Side-chain swaps in a minibinder against a DsrE family protein

Target, a DsrE family protein from the FCB group: MNQDNKLAIVWTSADKEVAEKMVFMYAYNAAKFEWWDEINFIIWGPSSKLLSEDTDLQDYIKKMKEVGINIYACKACADMYKVSDKLSEIGIEVKYMGKPLTQYLQEDNKVITF

Starting binder: NNMSPEEFRAMLRAMTNKQLFRLLMRMLAEIQAAGKPTRQQIDQFGDVMKQYFGQLERDEERRRLGLSPSKHDQ

Predicted structure:
């Protein structure tokens, strides 16, 4: 029996419209309305570069943190795009996410990808 | 689909919270299955999200003020 409603959101797309109209809006509102006991938001792939360059999205990420979303950037990806320092400077935890993501997938968590 | 963005948004405004939630979940599932959303899917998903969460906020405000539930609460 799953008593914890946990969601992992893997955001990969470099399309700002996907971020604003789909991923961020869902995550923010789902957290605000407490639809999930825990939301883990994972910045994976080319979204790392987009976020490092776009202050509108950086401001939105701040609001998402304020409503209790756990936000991580995959270090392997961030290093590949050479944006790890920038993401850390704007307050995003940058760490290796391979094992955490695997654990989300193996346990009774819902995982969605954008 | 021949529906203009304004016609689509007008349709959403007539929907109850339950109808909007079902539509949102169906669109999310379709996008997850397809992997890459079309421009129309991106825009329409955004419109559904804005309408649905806007209605939830307005309904919550009505409850805080002691007003009767709206028709959207069905």

Nothing here is measured in a lab: the structures are computed, and every effect is judged from a predicted interface.

Step 1. What do I31F/M49D do to the starting binder?

Result: The pair is computed to be unfavorable, so the start remains the working design. Binder Ile31, in helix 2, rests against target Met22, and Met49, in helix 3, against target Met25 and Tyr26. The variant cannot be placed reliably. A charge on this largely nonpolar patch may be costly, but either swap could be responsible.

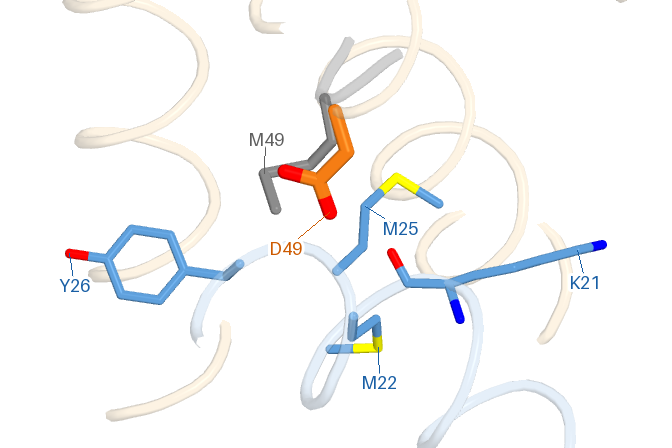
M49D beside target Lys21, Met22, Met25 and Tyr26, with the old side chain gray, the new one orange and target residues blue. Throughout, dashed lines are the polar contacts of just the one model drawn; the text goes by what most predictions agree on, which may be fewer bonds.

Step 2. How do E57D/E60R, both in helix 3, fare?

Result: Predicted affinity is higher, and both swaps are kept. The shorter Asp57 preserves the salt bridge to target Lys32 but leaves target Phe33. Arg60 lies against that ring, which Glu60 only grazed. Arginine's flat, charged tip suits aromatic faces, which may explain the gain, though neither swap is tested alone.

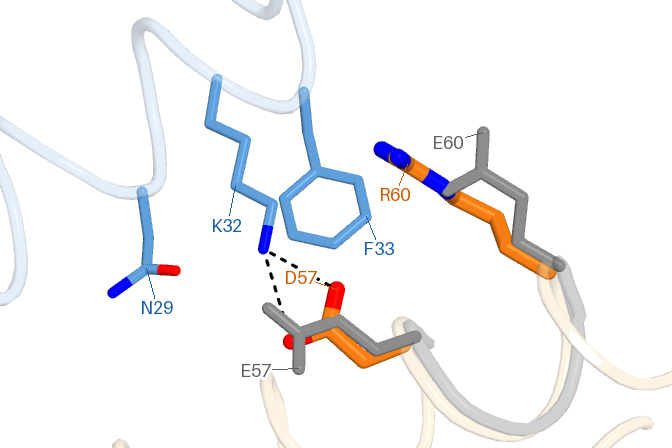
E57D/E60R with target Asn29, Lys32 and Phe33.

Step 3. What follows from F53L in helix 3?

Result: The swap is predicted to destabilize the complex and is dropped. Phe53 nestles among target Asn29, Phe33 and Trp35. The leucine variant yields no dependable arrangement, but a smaller, nonaromatic side chain plausibly fills this site less well.

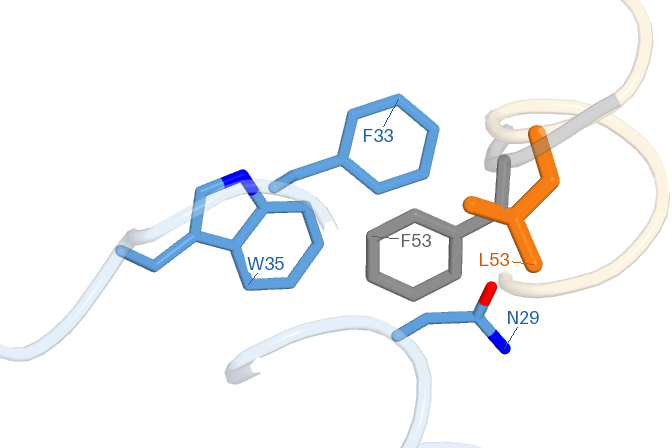
F53L with target Asn29, Phe33 and Trp35.

Step 4. What does M49Q do?

Result: Predicted affinity is much higher, and Gln49 joins the working design. Met49 touched target Met22, Met25 and Tyr26. Glutamine still leans on the last two and adds hydrogen bonds to the target backbone at Lys21, Met22 and Tyr26. Its neutral amide probably satisfies polar groups that methionine merely covers. Elsewhere, binder Arg39 gains a salt bridge to target Glu17.

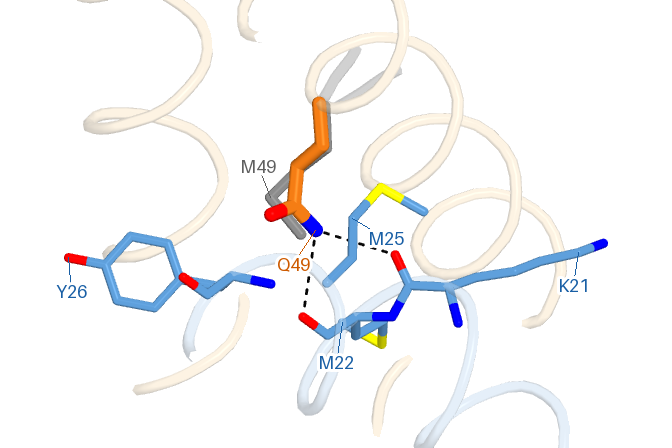
M49Q with target Lys21, Met22, Met25 and Tyr26.

Step 5. How does the binder respond to M25L/L56Y?

Result: This step is computed to be unfavorable and is set aside. Binder Met25, in helix 2, brushes target Tyr26 and Trp35, whereas leucine makes no lasting contact. In helix 3, Tyr56 keeps Leu56's contact with target Phe33 and adds Trp35, while binder Asp57 also reaches Phe33. The contacts do not readily explain the decline.

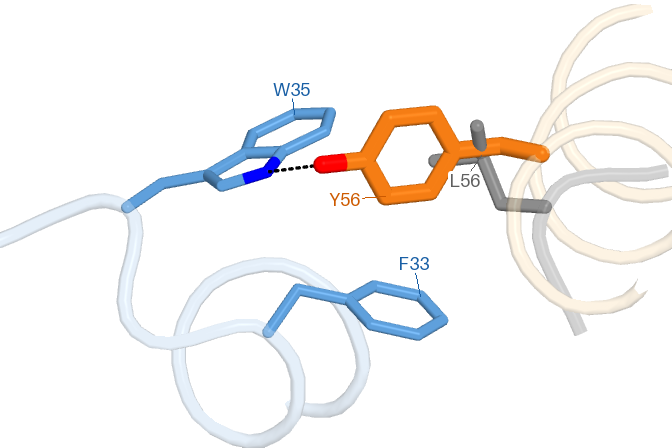
L56Y with target Phe33 and Trp35.

Step 6. What happens with Q49H/F53Y?

Result: Together they are predicted to destabilize the complex greatly, and neither is kept. No trustworthy placement emerges, so the new contacts are unknown. A rigid histidine ring may be unable to reproduce Gln49's hydrogen bonds, and tyrosine adds a hydroxyl where Phe53 meets target Asn29, Phe33 and Trp35.

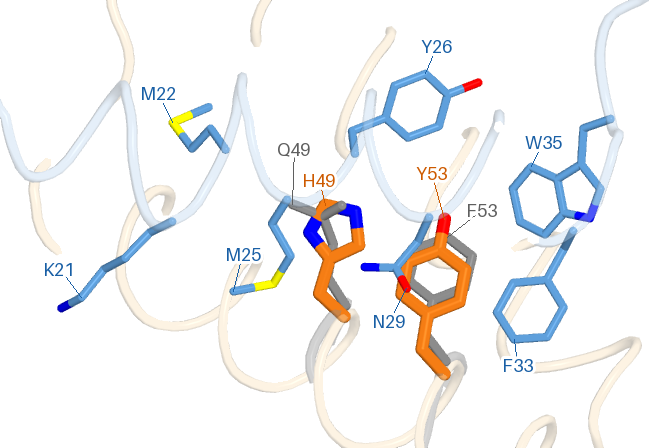
Q49H/F53Y with target Lys21, Met22, Met25, Tyr26, Asn29, Phe33 and Trp35.

Step 7. What is the effect of Q49I/R60V?

Result: Predicted affinity is much lower, so the working design stands. Ile49 still touches target Met25 and Tyr26, but its side chain cannot form hydrogen bonds. Val60 only skims target Phe33, although binder Asp57 now contacts it. Given step 4, the missing amide is probably a major cost.

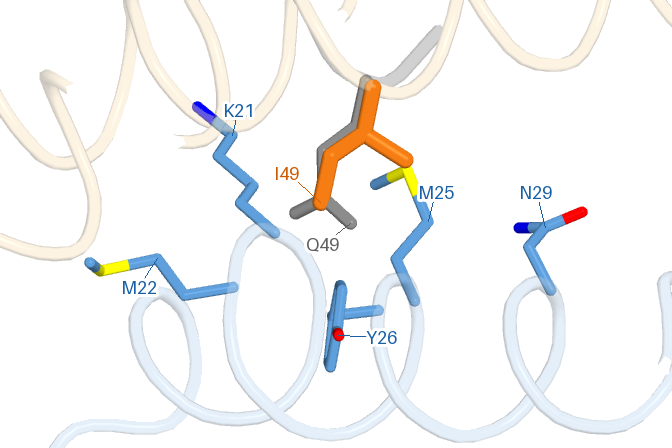
Q49I with target Lys21, Met22, Met25, Tyr26 and Asn29.

Step 8. How do F21D/L56I compare with the working design?

Result: They are computed to be unfavorable and are discarded. Binder Phe21, in helix 2, sits against target Trp35, which the short, charged aspartate hardly reaches. Ile56 holds on to target Phe33. Uncovering Trp35 may be the cost, though isoleucine also suits a helix less well than leucine.

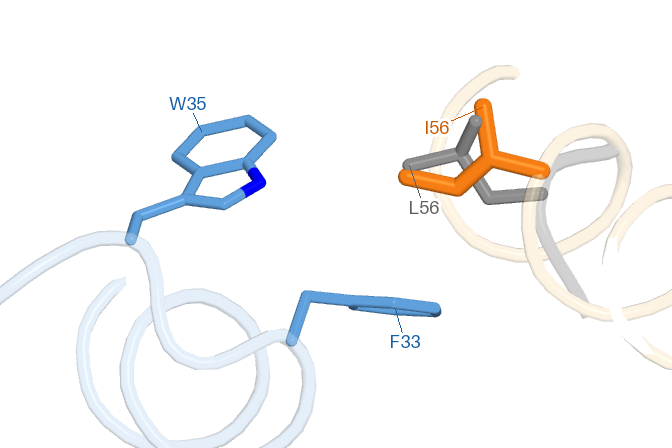
L56I with target Phe33 and Trp35.

Step 9. What comes of F21K/Y52L?

Result: The pair is predicted to stabilize the complex and is carried forward. Binder Lys21 and Leu52, the latter in helix 3, both contact target Trp35, as the rings they replace did. Lysine's long hydrocarbon stem can lie along an indole. In helix 2, Leu24 gains contact with target Tyr26, and Leu28 with target Ile112. Slimmer side chains may let that helix settle, but the credit cannot be divided.

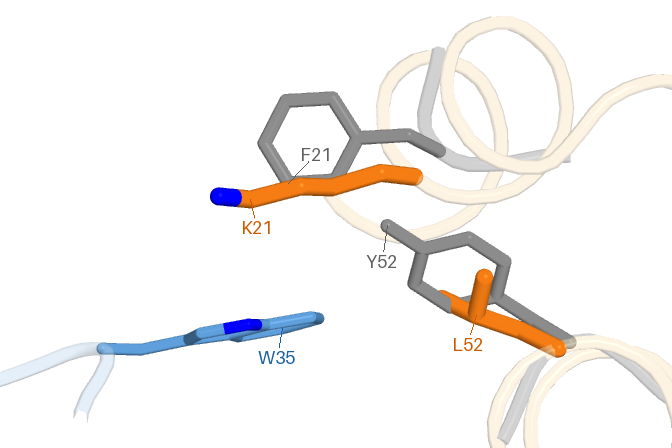
F21K/Y52L with target Trp35.

Step 10. Where do F53H/R60Y lead?

Result: The swaps are computed to be strongly unfavorable and are dropped. His53 touches target Tyr28, Asn29, Lys32 and Phe33 and hydrogen bonds to Asn29, but lacks Phe53's contact with Trp35. Tyr60 has no stable partner, whereas Arg60 covered target Phe33. The new contacts apparently fail to repay the lost packing on these two rings.

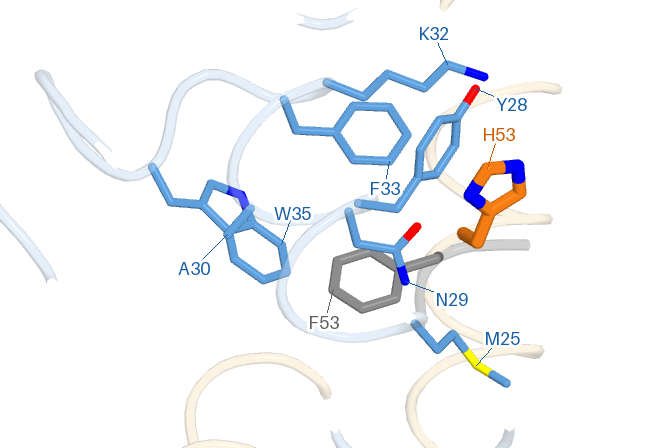
F53H with target Tyr28, Asn29, Lys32, Phe33 and Trp35.

Step 11. What do R39N/F53T, both in helix 3, change?

Result: Predicted affinity is lower, and neither swap stays. Asn39 gives up Arg39's salt bridges to target Asp15 and Glu17. The small Thr53 reaches target Asn29 and Phe33 but not Trp35. Binder Gln49 trades its hydrogen bond to the target Met22 backbone for one to Asn29, and binder Phe45 picks up target Tyr26. Lost charge pairing and lost ring contact could both contribute.

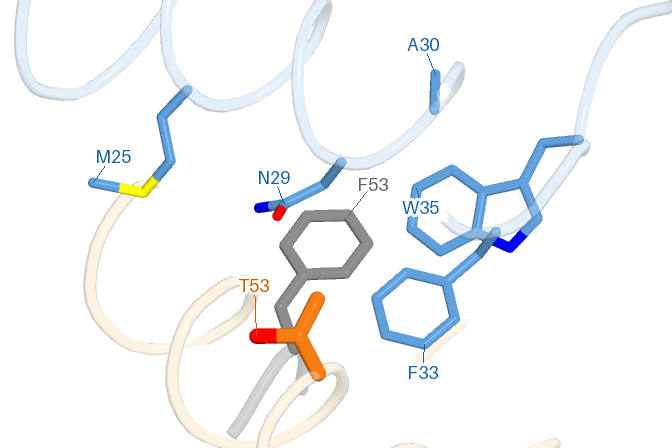
F53T with target Met25, Asn29, Ala30, Phe33 and Trp35.

Step 12. How do L24K/I42L turn out?

Result: A large destabilization of the complex is predicted, so both are rejected. Leu24 lay against target Tyr26 and Trp35, while lysine just grazes Tyr26. Ile42, in helix 3, fits among target Glu17, Val18, Lys21 and Met22, while leucine retains only Val18 and Met22. Binder Leu28 and Gln32 also lose target Ile112, and loop residue Pro37 loses target Met22, suggesting a wider shift in the fit.

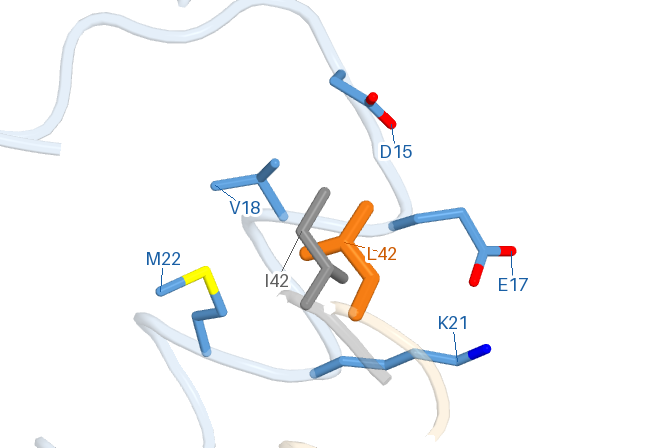
I42L with target Asp15, Glu17, Val18, Lys21 and Met22.

Step 13. What does I42Y do?

Result: Predicted affinity is far lower, and Ile42 stays. Like leucine, tyrosine contacts only target Val18 and Met22. Binder Ile31 and Pro37 come away from Met22, and separating the like charges of binder Asp43 and target Glu17 does not compensate. The site seems to prefer isoleucine's compact shape, branched close to the backbone.

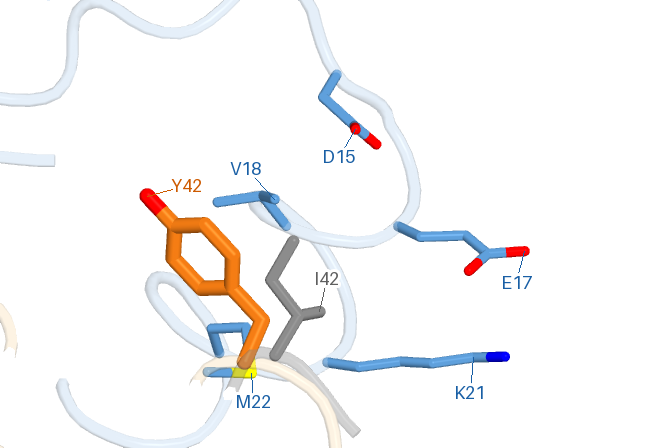
I42Y with target Asp15, Glu17, Val18, Lys21 and Met22.

Step 14. How does K21R in the binder fare?

Result: Predicted affinity is essentially unchanged, and the working design keeps lysine. Both side chains rest on target Trp35, and as both are long and positive, they probably serve the same role.

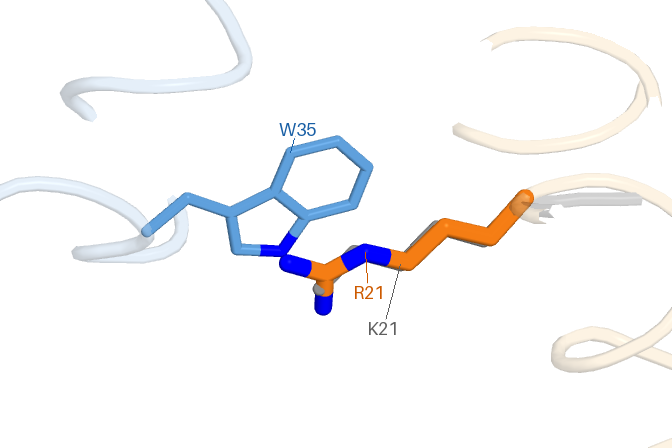
Binder K21R with target Trp35.

Step 15. What is the effect of F53I?

Result: The swap is computed to be unfavorable and is not adopted. Ile53 keeps target Asn29 and Phe33 and adds target Met25, but loses Trp35. As with leucine, hydrophobic character alone seems not to replace the ring's shape and reach.

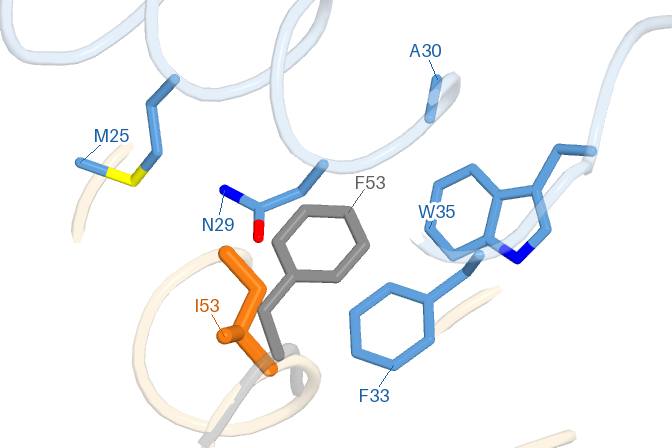
F53I with target Met25, Asn29, Ala30, Phe33 and Trp35.

Step 16. What happens with F45H/F53Y, both in helix 3?

Result: They are predicted to destabilize the complex and are left out. His45 touches target Met22, as Phe45 did. Tyr53 keeps all of Phe53's partners and adds target Met25. The contacts leave the decline unexplained, though more polar rings may be costlier to bury.

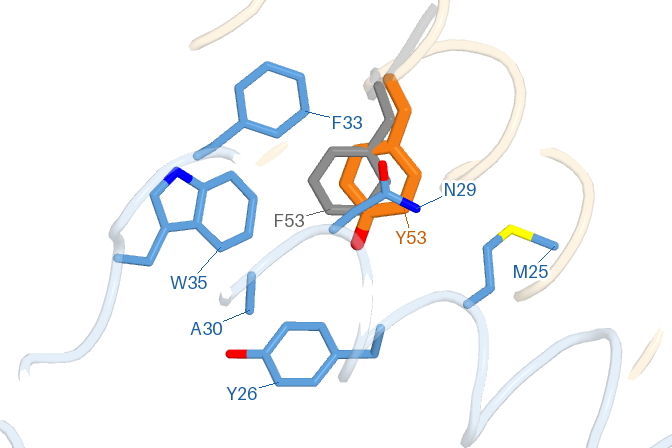
F53Y with target Met25, Tyr26, Asn29, Phe33 and Trp35.

The best design in the series carries F21K/M49Q/Y52L/E57D/E60R, and its predicted affinity is much higher than that of the start.

Final binder: NNMSPEEFRAMLRAMTNKQLKRLLMRMLAEIQAAGKPTRQQIDQFGDVQKQLFGQLDRDRERRRLGLSPSKHDQ

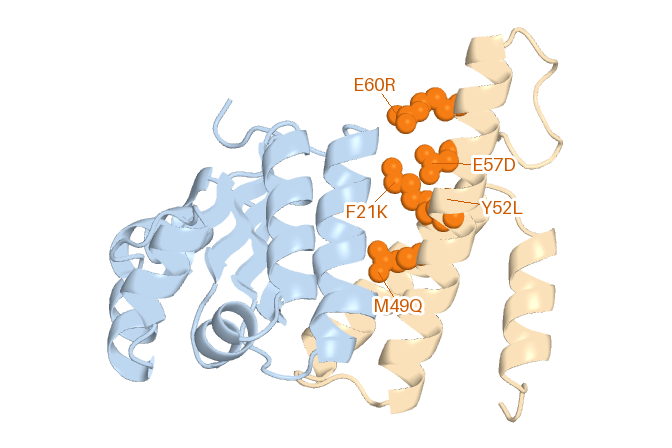
The final complex, with the target pale blue, the binder pale orange and side chains that differ from the start as orange spheres.

Against this target, the predictions favor three anchors on binder helix 3, each supported by single swaps. Position 42 suits isoleucine, fitted among target Glu17, Val18, Lys21 and Met22. Position 49 suits glutamine, whose amide bonds to the target backbone. Position 53 suits phenylalanine, spanning target Asn29, Phe33 and Trp35.

With less certainty, since the evidence comes mostly from paired swaps, they favor lysine or arginine at binder 21 and leucines at 24 and 52 around target Trp35. They also favor Phe45 on target Met22, Leu56 and Arg60 on target Phe33, Asp57 opposite target Lys32, and Arg39 opposite target Asp15 and Glu17.

The predictions argue against tyrosine at 42 and against leucine or isoleucine at 53. Paired swaps also cast doubt on leucine at 42, on aspartate, histidine or isoleucine at 49, and on more polar replacements for Phe53, even those that touch more of the target.